The target is the nitrogenase-stabilizing/protective protein NifW from Gammaproteobacteria.

Target sequence: MSFEEEMEDLESAEDFLQYFQLDYVPSVVHVNRLHILQRFHDYLQKAADEMPEHEPAKRAIYSKLLMRAYQDFVESDAQTEKVFKVFAMGELSQTAFVSLSDIKT

Starting binder sequence: PSPEERERGRRLALRLAERVKRAREREWRELLRRGELAPNAYPPEEYERLSEGQSPELARIGRRIAREIAREYAELAQ

Folding the sequences together gives this model.
Amino acid sequence: MSFEEEMEDLESAEDFLQYFQLDYVPSVVHVNRLHILQRFHDYLQKAADEMPEHEPAKRAIYSKLLMRAYQDFVESDAQTEKVFKVFAMGELSQTAFVSLSDIKT
Amino acid sequence: PSPEERERGRRLALRLAERVKRAREREWRELLRRGELAPNAYPPEEYERLSEGQSPELARIGRRIAREIAREYAELAQ
Repeated sequence: MSFEEEMEDLESAEDFLQYFQLDYVPSVVHVNRLHILQRFHDYLQKAADEMPEHEPAKRAIYSKLLMRAYQDFVESDAQTEKVFKVFAMGELSQTAFVSLSDIKT
Repeated sequence: PSPEERERGRRLALRLAERVKRAREREWRELLRRGELAPNAYPPEEYERLSEGQSPELARIGRRIAREIAREYAELAQ
């Protein structure tokens, strides 16, 4: 089955992560699936002009871009979820938001 | 690598990006329909950011979700 045909079968964030054989924490994906997919899309568009033609090389780059997209939300998701749970439980004066762009690696 | 091979690499990357965009749209619609994209899935302002630059239909759905989350927070403030 060609790479293009395999792409037709990918429907969920988990499908992409499993296709590229990436380990992930299910709760991170559950909370952030739309963010992860958006970030992966953005990374793919930015890298398109630099994408190698050779299939093993491009598959490795796709995998790295998806892993980075996932990892962008690992720590930020946990802090964001805490802020919203505290906010939802009645501590509404705090609008301090941990930015997703503050993830350090 | 020939110019044709570079162009093929670019086209395939953009095709994957388009597939990812469609998968995201499908997941968004499904989660919204089931209500499982609950308030603690994303910050309210992130729903507004996600709706910008999308199709008008998806943008409308995203703004509806943001308003519902803001309403829930306002009720908790009482």

All structures and changes in binding described here are predictions, not measurements.

## Round 1: K21H/L76V

With K21H/L76V, computed binding goes down. Binder position 21, in helix 1, only grazes target H41 as either lysine or histidine. In helix 3, valine loses the faint contact of binder L76 with target L92. The pose shifts, but such marginal contacts do not explain the decline.

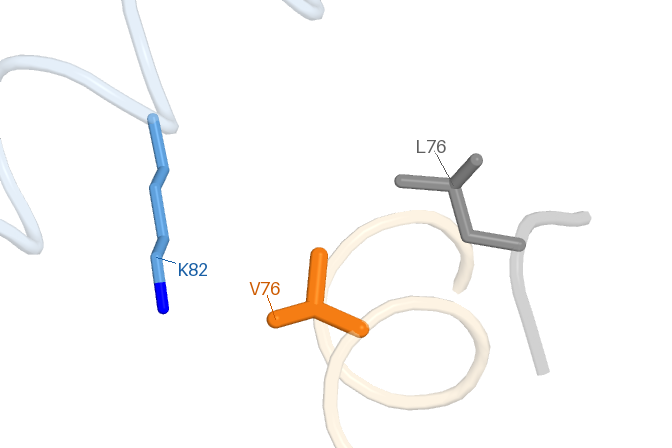
L76V near target K82, with the earlier binder overlaid on the new pose, the old side chain in gray, the new one in orange and the target in blue. In every panel, a dashed line is a polar contact in that particular model; the text goes by what most predictions agree on, which may be fewer bonds.

## Round 2: E27L/R71E

Introducing E27L/R71E into the starting design decreases predicted affinity. Binder E27, in helix 1, forms a salt bridge with target R33 and a hydrogen bond to the backbone of target A13. Leucine rests against target R33 and L34 but can form neither bond, and the binder moves. Losing these bonds is the likelier cause, since binder position 71 has no stable target contact before or after, although the mutations are not tested separately.

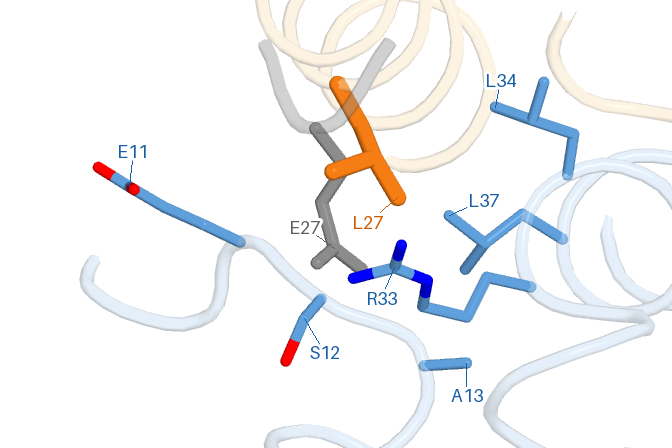
E27L among target S12, A13, R33, L34 and L37.

## Round 3: A41W/A77M

A41W/A77M leaves computed binding about the same. The tryptophan, in a binder loop, only brushes target L34, while the methionine in helix 3 loses a marginal contact with target L92. A shift in pose brings binder L37 against target F97 without net benefit, and the starting design is retained.

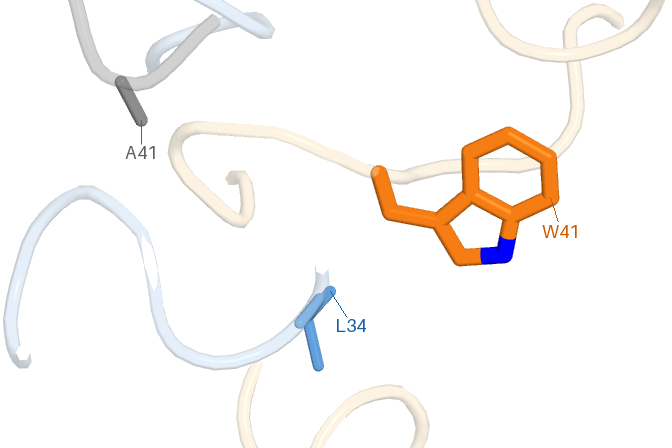
A41W beside target L34, with the earlier binder overlaid on the new pose.

## Round 4: R6N/E27N

Predicted affinity decreases sharply with R6N/E27N. The binder cannot be placed reliably, so its new contacts are unknown. Binder R6 has no stable target contact to lose, which points tentatively to position 27, where the shorter, neutral asparagine cannot reproduce the salt bridge with target R33.

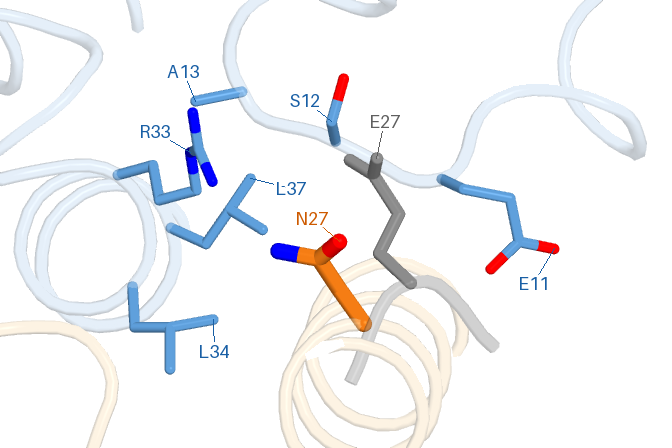
E27N with target S12, A13, R33 and L37.

## Round 5: E27R/L76V

E27R/L76V sends computed binding far down, and no dependable pose emerges. Arginine at binder position 27 would face the like charge of target R33. The helix 3 mutation may contribute, but the replacements of binder E27 so far all fit a need for an acidic side chain, despite the nearby target E14.

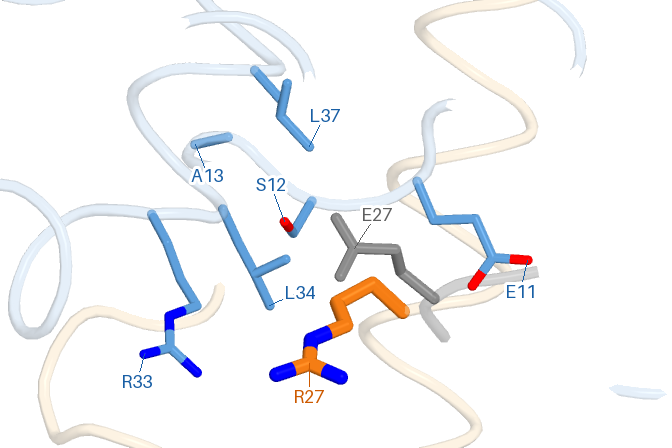
E27R with target E11, S12, A13 and R33.

## Round 6: Y42H/P43E

After Y42H/P43E, predicted affinity is essentially unchanged. Histidine gives up the packing of binder Y42 against target L34 and H35, and the adjacent loop position 43 stays free of stable target contacts. The loop seems to contribute little in the starting design, which remains the best design so far.

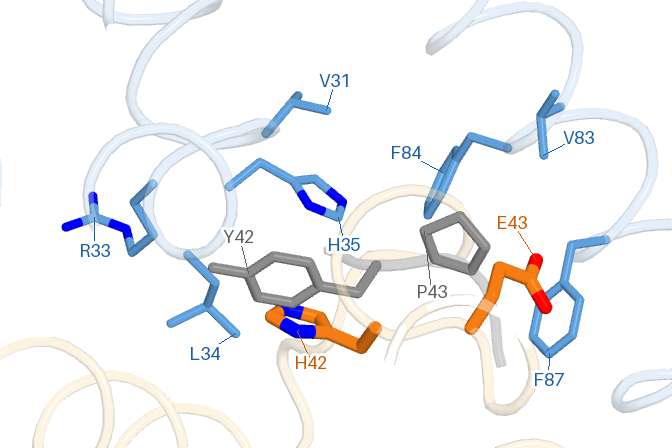
Y42H/P43E with target V31, L34, H35, V83 and F87.

## Round 7: R10K/L16F

Computed binding goes up with R10K/L16F, both in helix 1. Binder L16 contacts target M7, L44 and Y62; phenylalanine keeps these and also reaches target F16, F20 and F40. Its larger ring plausibly fills this aromatic pocket more completely.

Binder K10 retains the packing against target A48 and D49 and adds a salt bridge with D49. As the pose adjusts, binder K21 also settles against target H41. Either mutation could account for the gain, and both are carried forward.

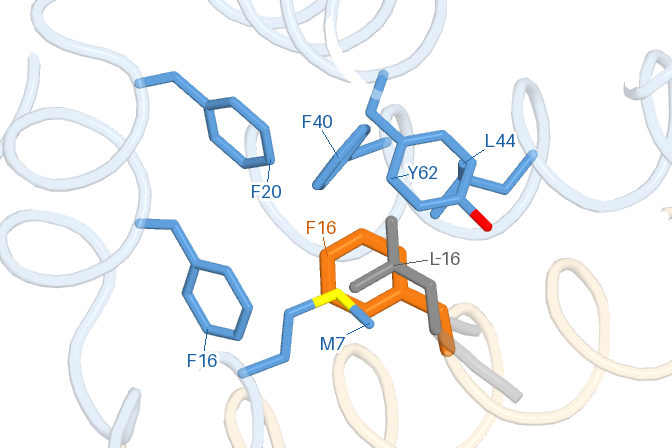
Binder L16F among target M7, F16, F20, F40, L44 and Y62.

## Round 8: P39L/S51R

Adding P39L/S51R increases predicted affinity. Neither original residue has a stable target contact. Now binder L39, in helix 2, lies against target H30, while the long side chain of binder R51, in helix 3, reaches target Q38 and forms a salt bridge with target D42.

In the shifted pose, binder N40 also contacts target V31 and hydrogen-bonds to the backbone of target L34. Removing proline may let the neighboring backbone adjust, though the separate effects of the mutations are unknown. Both join R10K/L16F in the best design so far.

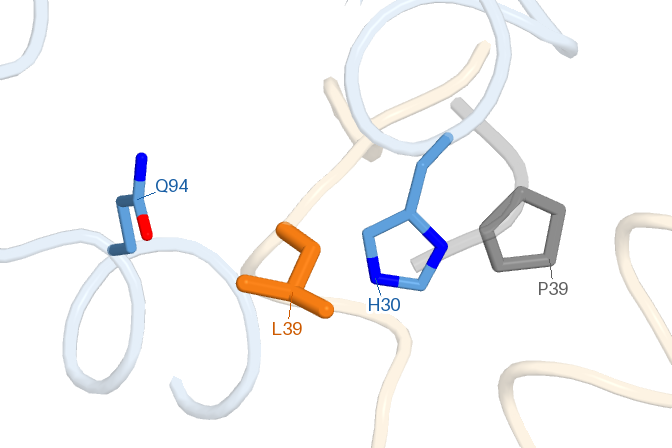
P39L with target H30 and Q94, with the earlier binder overlaid on the new pose.

## Round 9: A41R/E57N

Computed binding holds roughly steady with A41R/E57N. Unlike alanine, binder R41 packs against target V31 and T80 and makes backbone hydrogen bonds with target V31 and H35. Binder position 57 still has no stable target contact. Elsewhere, binder N40 loses its packing with target V31, and binder R63 its salt bridge with target D49. Gains and losses may cancel, and neither mutation is kept.

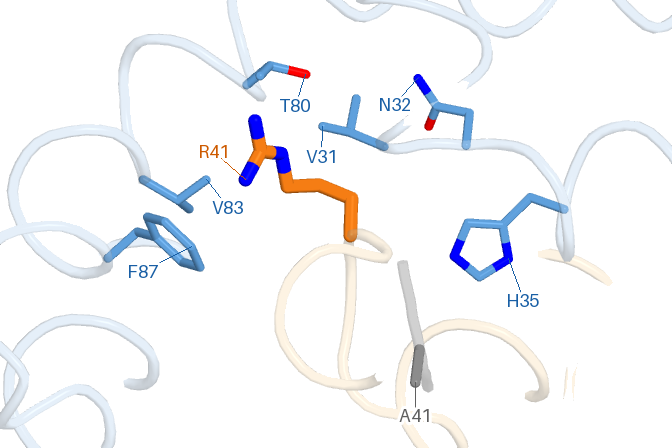
A41R near target V31, H35 and T80, with the earlier binder superimposed on the new pose.

## Round 10: L12E/L31M

L12E/L31M makes no appreciable difference to predicted affinity. In helix 1, binder position 12 trades glancing contacts with target E4, K58 and Y62 for a salt bridge with K58. Binder M31 covers target R33 and L34 as leucine does, while binder Y42 loses its packing with target H35. The new charge pair may only repay the cost of taking its partners out of water. The mutations are not retained.

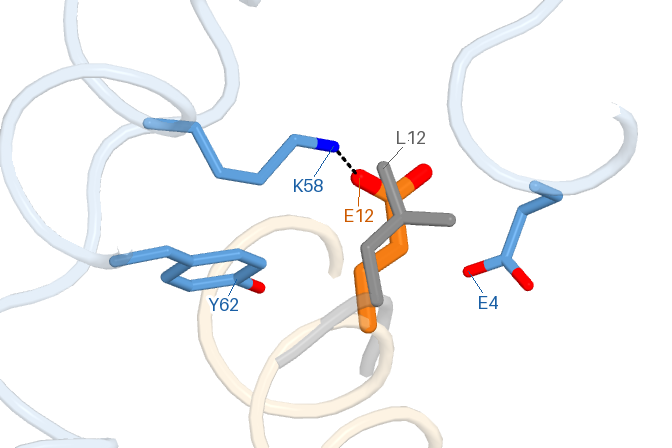
L12E with target E4, K58 and Y62.

## Round 11: E5D/L58K

Predicted affinity decreases with E5D/L58K. Binder position 5 remains acidic and close to target E53. In helix 3, binder L58 lies against target R39, Y43 and K46. Lysine keeps the Y43 contact and gains a salt bridge with target D72, but places a positive charge near target R39. The hydrogen bond from binder Q54 to target R39 also disappears, as does the packing of binder I61 against target Y43. This patch appears to suit a nonpolar side chain better.

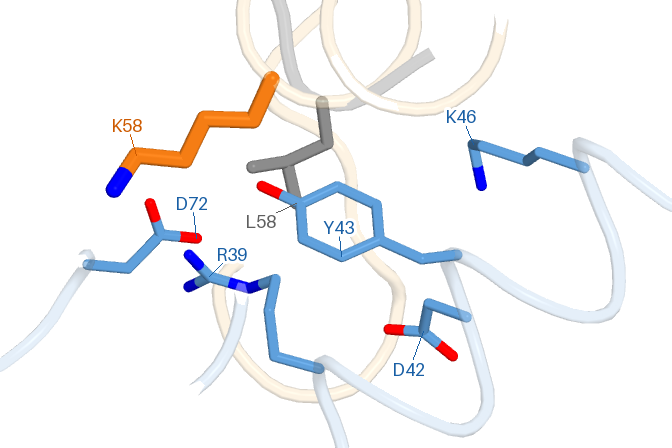
L58K among target R39, Y43, K46 and D72.

## Round 12: N40Y/Y42W

With N40Y/Y42W, computed binding goes down steeply. Binder N40, in helix 2, hydrogen-bonds to the target backbone at H30, R33 and L34, whereas tyrosine finds no lasting contact. Binder position 42 moves from target H35 and V83 to target L34, and helix 3 loses contacts with target H35 and R39. Loss of the compact amide probably helps dislodge the binder, although the tryptophan may share responsibility.

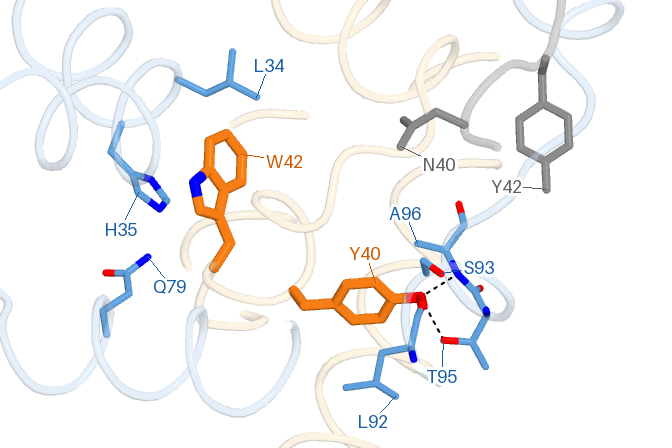
N40Y/Y42W with target L34, H35, Q79 and L92, with the earlier binder overlaid on the new pose.

## Round 13: R8K/N40F

R8K/N40F brings a large decrease in predicted affinity. Binder K8, in helix 1, still touches target E53 but lacks the salt bridge that arginine makes. Binder F40 lies against target V31 and V83, yet its ring cannot replace the hydrogen bonds of asparagine. Helix 3 again loses contacts with target H35 and R39. The similar results with tyrosine and phenylalanine suggest that binder N40 helps hold the wider interface in place.

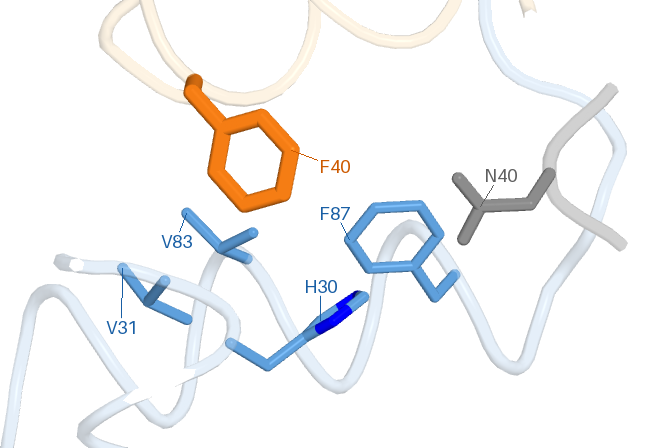
N40F near target H30, V31, V83 and F87, with the earlier binder superimposed on the new pose.

## Round 14: A23M/R63E

Computed binding goes down markedly with A23M/R63E, and the pose becomes too uncertain to interpret. Binder A23, in helix 1, sits against target E11 and F16, where methionine may not fit. Binder R63, in helix 3, forms a salt bridge with target D49 and touches target E50, both of which would be expected to repel glutamate. Crowding, repulsion or both could be responsible.

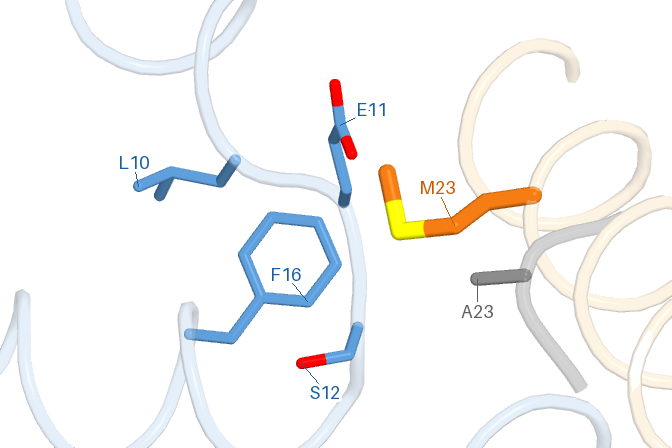
A23M with target L10, E11, S12 and F16.

## Round 15: R51V/A70T

R51V/A70T, both in helix 3, decreases predicted affinity. Valine lacks the reach and charge of binder R51 and loses its contacts with target Q38 and D42. Threonine does not preserve the contact of binder A70 with target P52. As the pose shifts, binder Q54 and L58 also lose their hold on target R39, suggesting that one or both original residues help seat the helix.

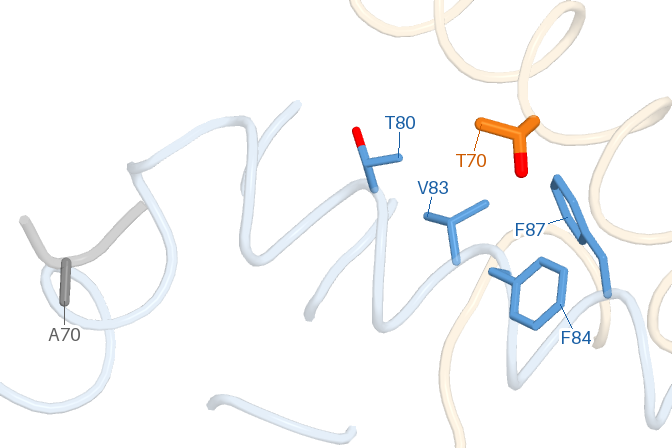
A70T with target T80, V83, F84 and F87, with the earlier binder overlaid on the new pose.

## Round 16: A17G/V20W

Predicted affinity decreases greatly with A17G/V20W, and the binder has no reliable placement. In helix 1, binder V20 fits among target F16, L37, F40 and H41, a space that may be too small for tryptophan. Glycine removes the methyl group that binder A17 presents to target L44 and also tends to destabilize helices. The two effects cannot be separated here.

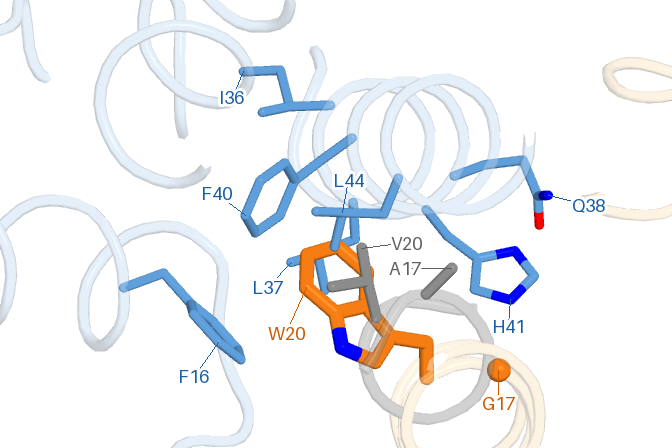
A17G/V20W with target F16, L37, F40, H41 and L44.

## Final design

The best design overall carries R10K/L16F/P39L/S51R. Its computed binding is far above that of the starting design, and its interface is predicted with confidence.

Final binder sequence: PSPEERERGKRLALRFAERVKRAREREWRELLRRGELALNAYPPEEYERLREGQSPELARIGRRIAREIAREYAELAQ

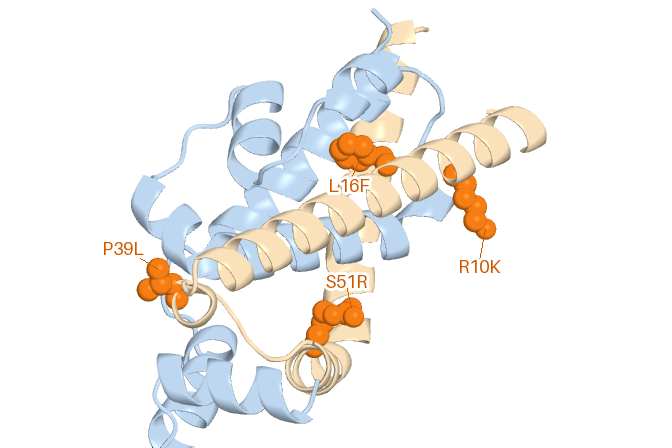
The whole final complex, with the target in pale blue, the binder in pale orange and the side chains of R10K/L16F/P39L/S51R as orange spheres.

## What the predictions favor

In binder helix 1, the predictions favor phenylalanine at position 16 for the target's aromatic pocket, with compact side chains at 17, 20 and 23. On either side, binder K10 pairs with target D49 and binder E27 with target R33. In helix 2, they favor leucine at 39 against target H30 and asparagine at 40 to bond with the target backbone. In helix 3, they favor arginines at 51 and 63 opposite target D42 and D49, leucine at 58 against target Y43, and alanine at 70 against target P52. Because the mutations come in pairs, each preference is an inference.

The changes to avoid in the binder are removing the acid at 27, placing an aromatic ring at 40 and, more tentatively, adding bulk at 20 or 23, glycine at 17 or positive charge at 58, or losing the positive charge at 51 or 63. Extra contacts at binder positions 12 and 41 bring no evident gain in predicted affinity.